Mutations in a nanobody designed against a DUF2218 domain-containing protein

The target is a DUF2218 domain-containing protein from Actinomycetaceae.

Target sequence: MESVATVTTSRAARYGKQLAAHMGRRISASWDGESGSLEFSDSCAVGLHASDEALTMSLKCPSDEIGHFESVIGRHLARFGAREALTVCWIRDDGSEGTTQGPFTPESKPAG

Starting nanobody, numbered sequentially rather than by an antibody scheme: QVQLQESGGGLVQAGGSLRLSCAVSGITVSESDMYWYRQAPGKQRELVAIIYIDGFKLYADSAKGRFTISRDNTKNTVYLQMDNLKPEDTAVYYCNADVNTRDYWGQGTQVTVSS

A model of the two together, with the target as the first chain:
């Protein structure tokens, strides 16, 4: 199953890099300045592409896992973009409505 | 402030079992993605297991079928049950929390598996 989120932002490349760097501490991740990928498992990965106007995230997962990984990816992006009130809305290829993450309230600077 | 404290490491014979604990304060474990990592001498840190906020679990290939991540929300604690231990499992094991896109780490607990 595939699911796609297109997040309108002028900071797409910055967020794509940030996502890949953060997730790359845990899983295989790549970023070349414009496009990248996150590989959660042999059967679940997301492709990232930044334009001047949007970050596009194309998730391929088994149908019973796709909502979970929509949440993982979307929560992280929406938190990175909390100052822009980013909302991540997923659209699935089987015609079903995907999940939504964000917006989050920007945090005051916690210790650490 | 977020604090993580690992315990339960030690010396164990090959084929044995250990349960590691990660006591967490400053956050609720069920509201954060939680991780176990390990680092053997001279090697890079590697992921062992993940438990996500929704309870979904992922394991590294080296851990599948032998290790189990879990959490106890009433004790605010994450566990790593390690069965059928092998000498190559010898490492310092670290608990990690992903809290609002920030990483917090414990100090680690040593696991040593003798042949």
């Amino acid at each position: 199953m595939e699911s796609v989120a297109t997040v309108t932002t002028s900071r797409a490349a910055r967020y794509g890099k940030q996502l890949a760097a953060h997730m790359g501490r845990r899983i295989s991740a790549s970023w070349d300045g414009e496009s990248g990928s996150l590989e959660f498992s042999d059967s679940c990965a997301v492709g990232l592409h930044a334009s001047d106007e949007a970050l596009t995230m194309s998730l391929k997962c088994p149908s019973d896992e796709i909502g979970h990984f929509e949440s993982v990816i979307g929560r992280h992006l929406a938190r990175f973009g909390a100052r822009e009130a980013l909302t991540v809305c997923w659209i699935r290829d089987d015609g079903s409505e995907g999940t939504t993450q964000g917006p989050f309230t920007p945090e005051s600077k916690p210790a650490g | 402030q977020v604090q993580l404290q690992e315990s339960g490491g030690g010396l164990v014979q090959a084929g044995g079992s250990l349960r590691l604990s990660c006591a967490v304060s400053g956050i609720t474990v069920s509201e954060s993605d939680m991780y176990w990592y390990r680092q053997a001498p001279g090697k890079q840190r590697e992921l062992v297991a993940i438990i996500y906020i929704d309870g979904f679990k992922l394991y590294a290939d080296s851990a599948k079928g032998r290790f189990t991540i879990s959490r106890d929300n009433t004790k605010n604690t994450v566990y790593l049950q390690m069965d059928n231990l092998k000498p190559e499992d010898t490492a310092v094991y670290y608990c990690n929390a992903d809290v609002n896109t920030r990483d917090y780490w414990g100090q680690g607990t040593q696991v040593t598996v003798s042949s």

Every structure and binding effect described here is predicted by computation, not measured.

The first design carries Asp54→His in CDR2 and scores below the starting nanobody. Asp54 lies against target His68 and hydrogen-bonds to it, whereas the histidine makes no stable contact with the target. Binder Tyr52 also shifts from target His68 to Phe69. The short carboxylate appears to suit His68 better than a second imidazole ring does, and the starting nanobody remains the parent sequence.

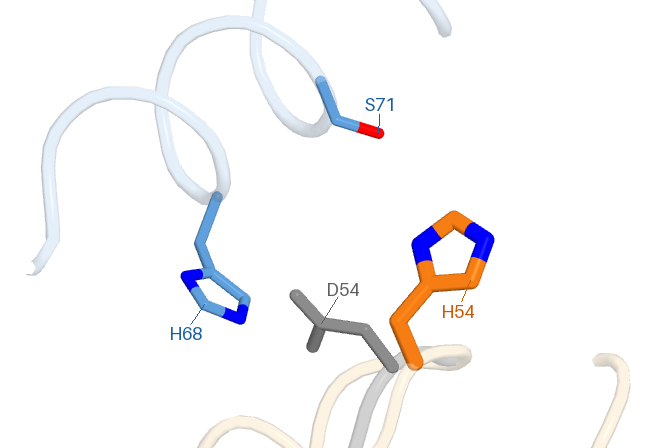
Asp54→His beside target His68 and Ser71, with the old side chain in gray, the new one in orange and target residues in blue. The close-ups each come from a single predicted structure, whose polar contacts are dashed; the text goes by what most predictions agree on, which may be fewer bonds.

With Asp54→Leu and the CDR3 mutation Asn96→Tyr, predicted affinity decreases sharply. The original side chains hydrogen-bond to target His68 and Arg26, respectively. Leucine cannot form such a bond, and tyrosine needs much more room than asparagine. The complex cannot be modelled reliably, so the new contacts are unknown, and either mutation could be responsible.

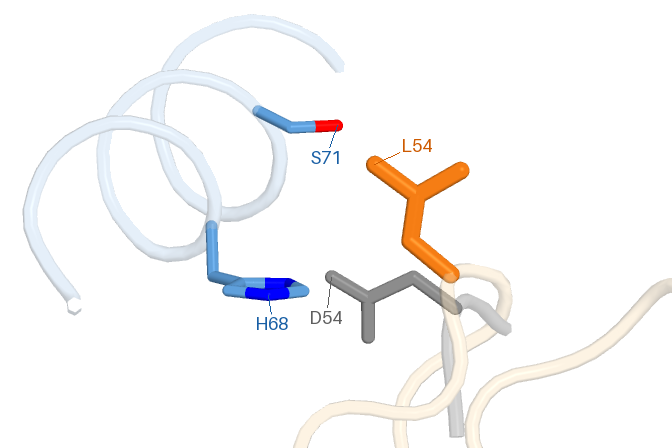
Asp54→Leu, shown with target His68 and Ser71.

Asp98→Val and Asp103→Tyr, both in CDR3, are together predicted to diminish binding greatly. In the parent sequence, Asp98 hydrogen-bonds to target His22 and His76 and forms a salt bridge with Arg26, while Asp103 pairs with target Arg25 and Arg26. No dependable binding geometry emerges for the variant. A likely cause is the removal of negative charge facing this basic patch.

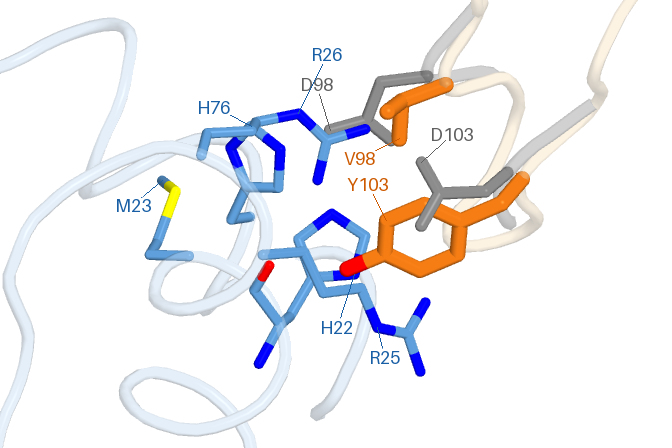
Asp98→Val and Asp103→Tyr laid onto the parent's pose, with target His22, Arg25, Arg26 and His76.

Computed binding goes down with Asp98→Asn alone, and the nanobody's placement is again uncertain. Asparagine is nearly the same size as aspartate and can still form hydrogen bonds, but it is neutral and swaps an acceptor oxygen for a donor group. This suggests that the pocket between target His22, Arg26 and His76 favors the carboxylate itself.

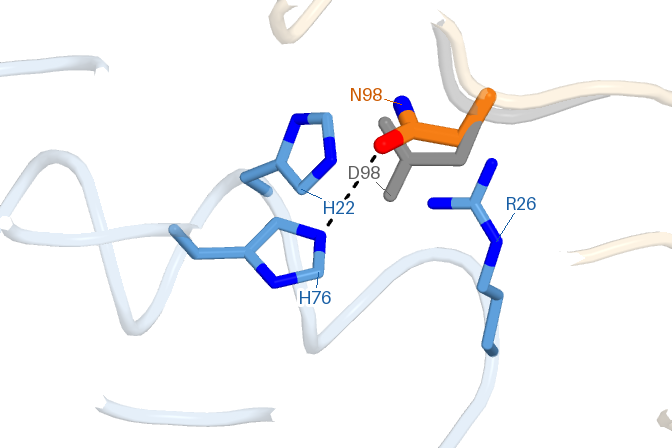
Asp98→Asn among target His22, Arg26 and His76.

A design combining Asp33→Gly in CDR1 with Thr101→Ala in CDR3 scores far below the parent sequence. Asp33 forms a salt bridge with target Arg75. Thr101 rests against target His76, Arg79 and Phe80, and its backbone hydrogen-bonds to His22. Trimming both side chains removes a charge and presumably leaves a gap, but without a trustworthy model of the complex the two effects cannot be separated.

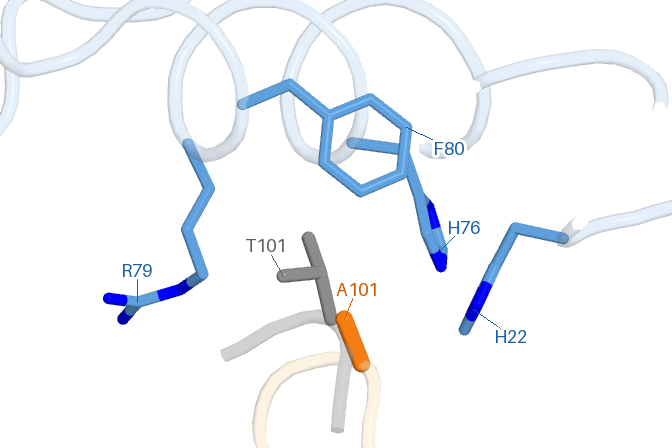
Thr101→Ala, with target His22, His76, Arg79 and Phe80.

Predicted affinity decreases steeply when Ile53→Asn in CDR2 accompanies Asp98→Arg. Ile53 leans against target Arg75, a contact for which a polar amide may be less suited. Arginine at binder position 98 would bring a long, positive side chain close to target Arg26. Repulsion and crowding are plausible, though the prediction settles on no clear arrangement that would show them.

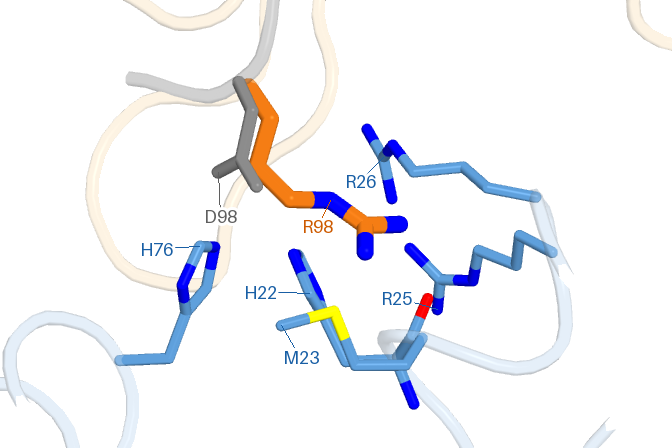
Asp98→Arg laid onto the parent's pose, near target His22, Arg25, Arg26 and His76.

Tyr52→Trp in CDR2, together with Thr101→Val, is predicted to boost binding. The larger indole keeps the tyrosine's contacts with target His68 and Val72 and also reaches Phe69. Valine preserves threonine's branched shape and its fit against target His76, Arg79 and Phe80, although the backbone hydrogen bond to His22 disappears. Both mutations offer more nonpolar surface to partly hydrophobic sites, which may explain the gain. Neither is tested alone, and both enter the parent sequence.

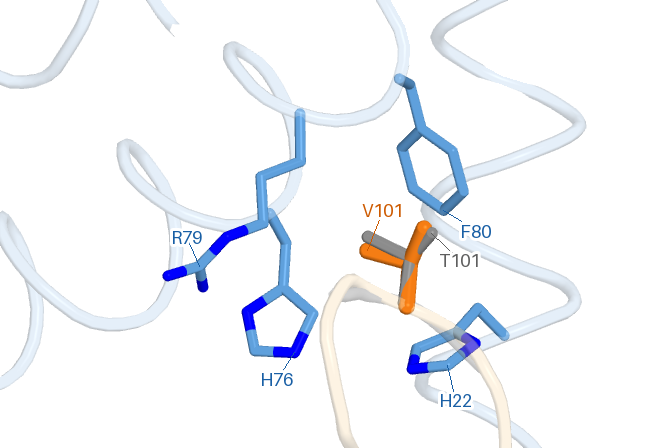
Thr101→Val beside target His22, His76, Arg79 and Phe80.

Adding Val99→Tyr and Asn100→Gln in CDR3 makes computed binding go up. Neither valine nor tyrosine at position 99 touches the target consistently. In the current parent sequence, Asn100 hydrogen-bonds to target Arg79 and Glu107, whereas the longer glutamine only rests against Arg79. The contacts therefore do not explain the improvement. Both mutations are carried forward.

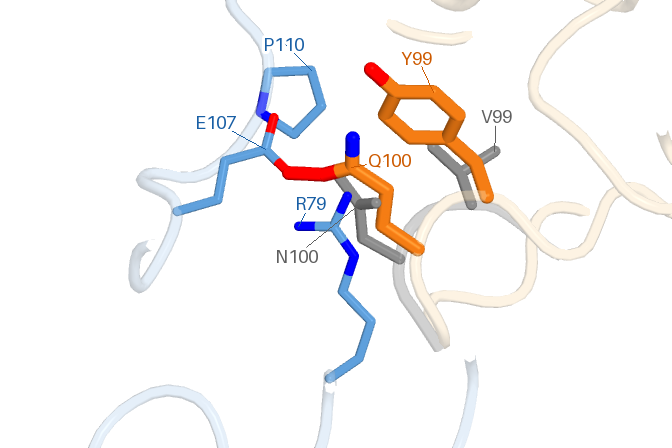
Val99→Tyr and Asn100→Gln, with target Arg79, Glu107 and Pro110.

The design with Asp54→Thr and the CDR3 mutation Tyr104→Met scores below the updated parent sequence. Threonine maintains the hydrogen bond to target His68, and position 104 stays out of steady contact with either side chain. Binder Trp52 loses its contact with His68, while binder Leu58 and Asp98 gain contacts with target Phe69 and Arg26. The missing charge at position 54 may matter, but an effect of Met104 on the loop cannot be excluded.

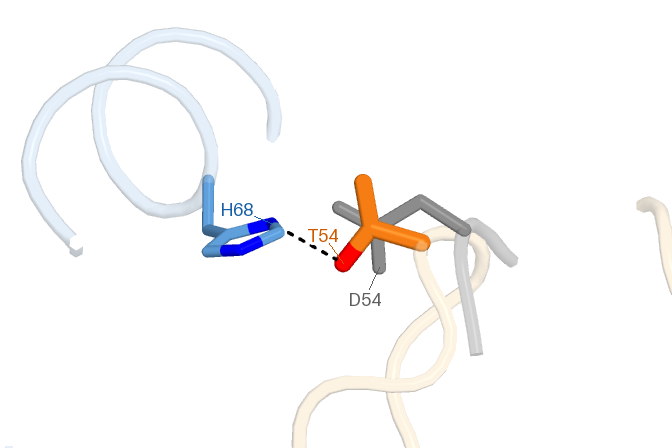
Asp54→Thr next to target His68.

Asp98→Phe with Asp103→Trp is predicted to diminish binding severely. In this parent sequence, Asp98 hydrogen-bonds to target His22 and His76, and Asp103 forms salt bridges with Arg25 and Arg26. Aromatic rings can stack against histidine and arginine, but here no reliable complex is obtained. Their bulk seems a poor substitute for small, charged groups.

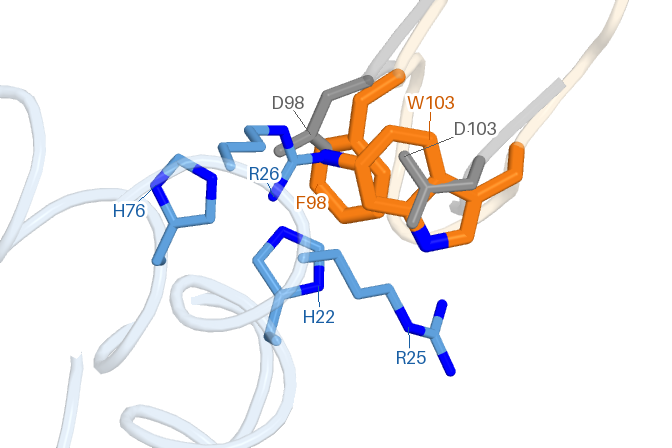
Asp98→Phe and Asp103→Trp, with target His22, Arg25, Arg26 and His76.

For Phe56→His in CDR2 combined with Tyr99→Lys, computed binding goes down by a wide margin. Phe56 spans target Glu65, His68 and Phe69, but the smaller, more polar histidine reaches only His68. Lys99, like the tyrosine, has no lasting target contact, yet CDR3 shifts: Gln100 takes over from Val101 against target His76 and gains a backbone hydrogen bond to His22. Lost hydrophobic contact and added positive charge near a basic surface could both contribute.

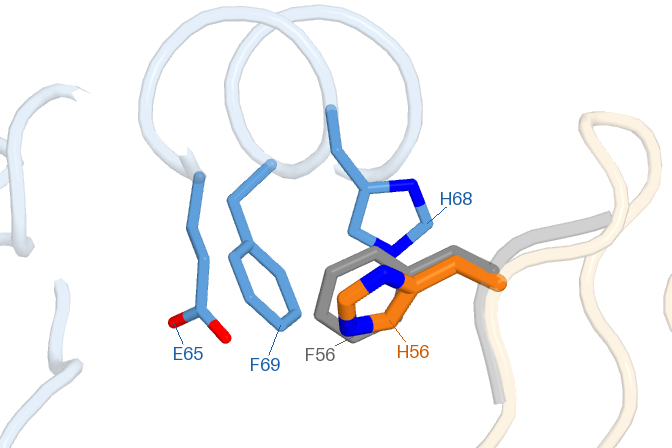
Phe56→His, shown with target Glu65, His68 and Phe69.

Predicted affinity decreases with the single mutation Phe56→Thr. Threonine also touches only target His68, giving up Glu65 and Phe69, and a new contact between binder Val2 and target Pro110 does not compensate. Since nothing else is mutated, this design supports a role for the phenyl ring, probably in covering the hydrophobic surface around target Phe69.

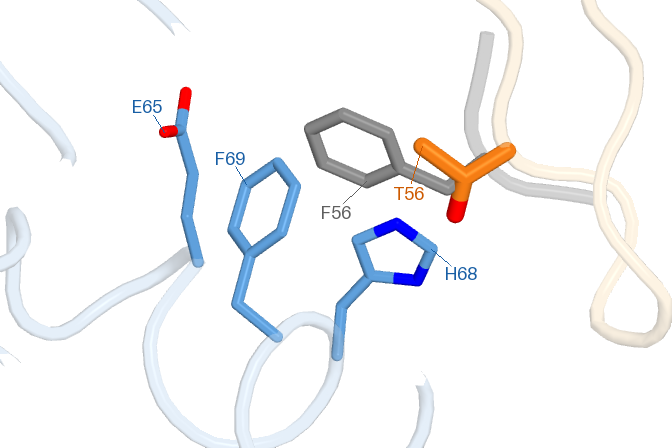
Phe56→Thr beside target Glu65, His68 and Phe69.

Val101→Tyr on its own scores far below the parent sequence. The tyrosine still meets target Arg79 and Phe80 but loses His76. New contacts appear elsewhere, between binder Trp52 and target Phe40, binder Asp98 and target Arg26, and binder Gln100 and target Glu107. The ring is probably too large for the site that valine fills, and these extra contacts may reflect a nanobody pushed into a less favorable position.

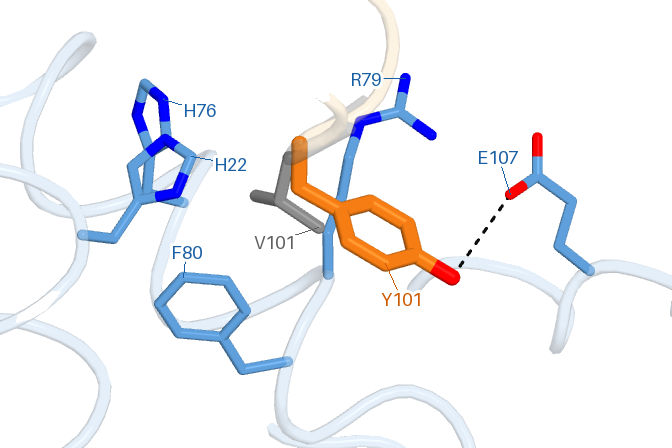
Val101→Tyr among target His22, His76, Arg79, Phe80 and Glu107.

With Tyr35→Gln in CDR1, predicted affinity increases. Like tyrosine, glutamine lies along target Arg26 and hydrogen-bonds to it, so the differences arise around it. Binder Leu47 in the framework and Ile50 in CDR2 now touch Arg26, while binder Asn96 loses its hydrogen bond to that arginine. Binder Trp52 trades target Phe69 for Met23. The slimmer, more flexible side chain may let Arg26 settle more closely against the nanobody. Gln35 joins the parent sequence.

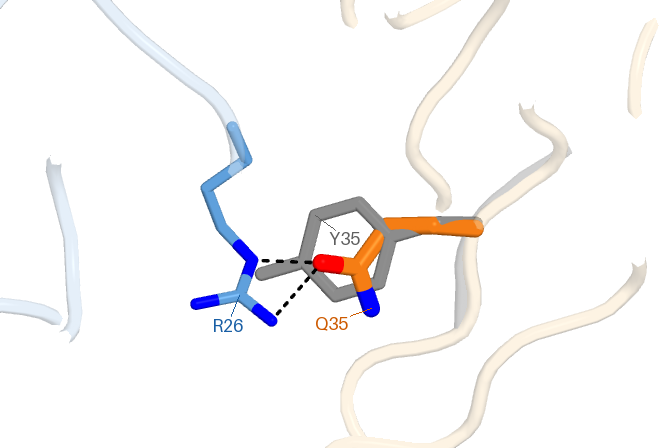
Tyr35→Gln next to target Arg26.

The CDR2 pair Asp54→Asn and Phe56→Asn is predicted to diminish binding substantially. Asn54 stays against target His68 but no longer hydrogen-bonds to it. Asn56 gains a hydrogen bond to target Glu65 at the expense of the ring's contacts with His68 and Phe69. Binder Gln100 also leaves target Arg79, while Asp98 gains contact with Arg26. As in earlier designs at these positions, the new polar contact seems unable to replace the carboxylate and the ring.

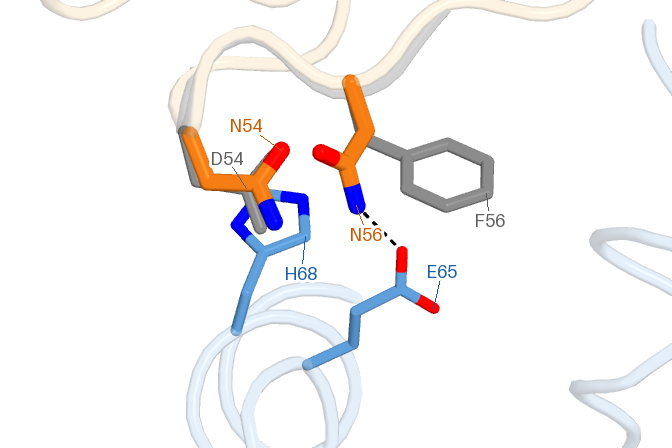
Asp54→Asn and Phe56→Asn near target Glu65 and His68, with the old binder laid onto the new pose.

Computed binding is essentially unchanged when the reversion Trp52→Tyr is paired with Arg102→Ile in CDR3. Tyrosine retains target His68 and Val72 but does not reach Met23. Isoleucine gives up the arginine's salt bridge with target Glu107 and its contact with Lys109, while binder Tyr99 comes to touch target Pro110. The salt bridge, made to a loop near the target's C-terminus, appears dispensable, although opposing effects of the two mutations could cancel. The parent sequence is kept.

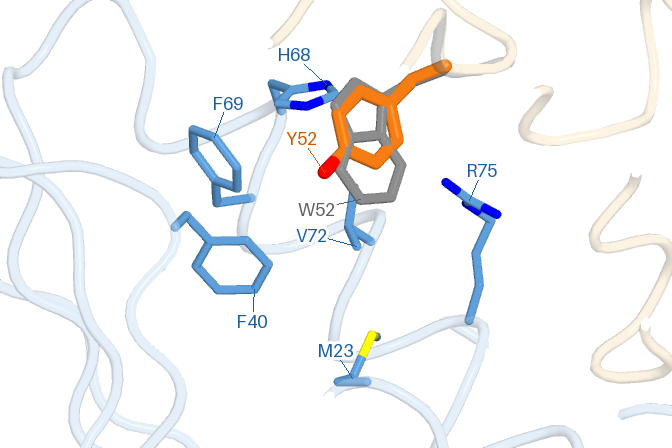
Trp52→Tyr, with target Met23, His68, Phe69 and Val72 among the residues drawn.

A design pairing Trp52→Tyr with Arg102→Trp scores about level with the parent sequence. Tyr52 again loses target Met23. Trp102 forms no salt bridge but lies along target Glu107, Ser108, Lys109 and Pro110. Binder Tyr99 also touches Pro110, and backbone hydrogen bonds link binder Val2 to target Ala111 and binder Gln100 to target His76. The broader contact brings no net predicted gain, perhaps because the target's tail is flexible, and neither mutation is adopted.

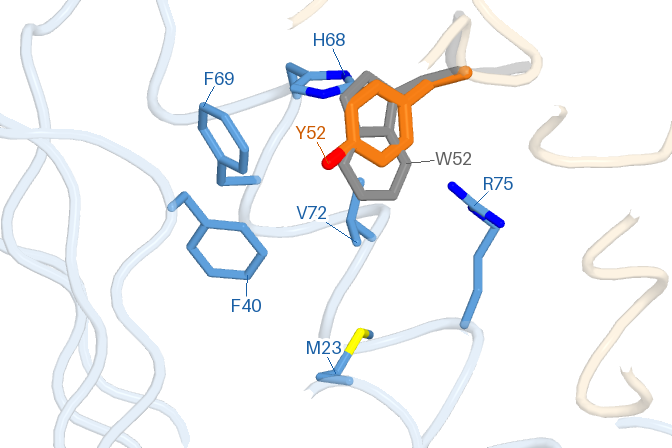
Trp52→Tyr in the design containing Arg102→Trp, shown near target Met23, His68, Phe69 and Val72.

Asp98→Gln with Asp103→Ser makes computed binding go down markedly. Gln98 rests against target Arg26 but loses the hydrogen bonds to His22 and His76. Ser103 makes no persistent contact, leaving the salt bridges to target Arg25 and Arg26 broken. Binder Asp33 gains a salt bridge with Arg26, and binder Trp52 also touches that arginine, without restoring predicted affinity. Neutral polar groups thus seem no more able than hydrophobic ones to replace this acidic pair.

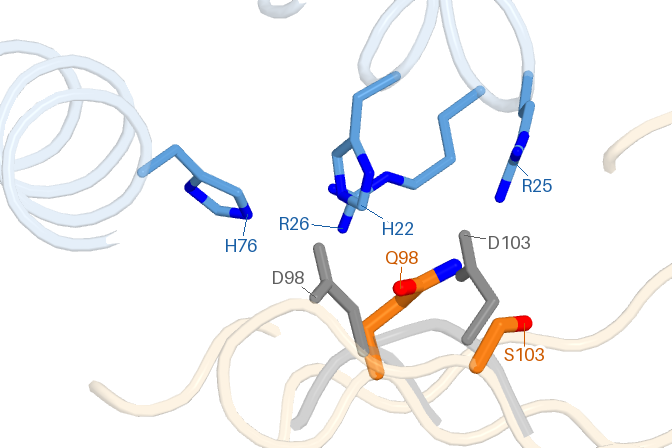
Asp98→Gln and Asp103→Ser, with target His22, Arg25, Arg26 and His76.

The best design overall carries Tyr35→Gln, Tyr52→Trp, Val99→Tyr, Asn100→Gln and Thr101→Val. It scores far above the starting nanobody, and its interface is predicted with confidence.

Final sequence: QVQLQESGGGLVQAGGSLRLSCAVSGITVSESDMQWYRQAPGKQRELVAIIWIDGFKLYADSAKGRFTISRDNTKNTVYLQMDNLKPEDTAVYYCNADYQVRDYWGQGTQVTVSS

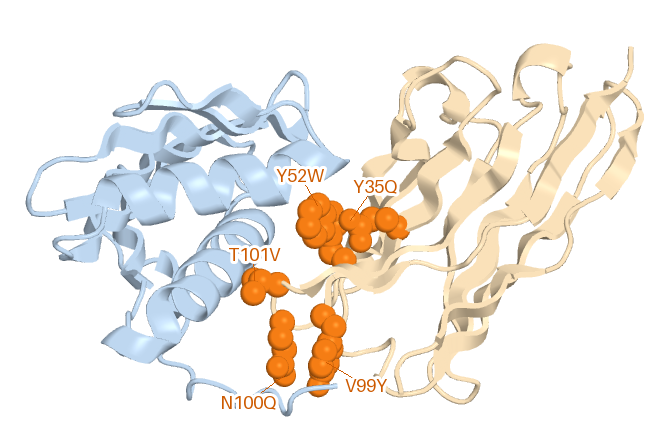
The whole final complex, with the target in pale blue, the binder in pale orange and side chains that differ from the start as orange spheres.

Against this target, the predictions favor acidic side chains facing the arginines and histidines of its helices. Binder Asp98 hydrogen-bonds to target His22 and His76, and binder Asp54 to target His68, with a single mutation at either position lowering predicted affinity. Binder Asp103 pairs with target Arg25 and Arg26, and binder Asp33 with target Arg75, though these are tested only alongside other mutations. Around target Arg26, the predictions prefer glutamine to tyrosine at binder position 35, with binder Tyr37, Leu47 and Ile50 lining the site.

The favored nonpolar contacts are matched in size to their sites. Binder Phe56 covers target Glu65, His68 and Phe69, an aromatic ring at binder position 52 meets target His68 and Val72, and compact Val101 fits against target His76, Arg79 and Phe80. Binder position 102 appears tolerant, and the benefit that accompanies Tyr99 and Gln100 remains unexplained. The predictions disfavor neutralizing or reversing the interface's negative charges, replacing Phe56 with a smaller polar residue, and placing a bulky ring at position 101.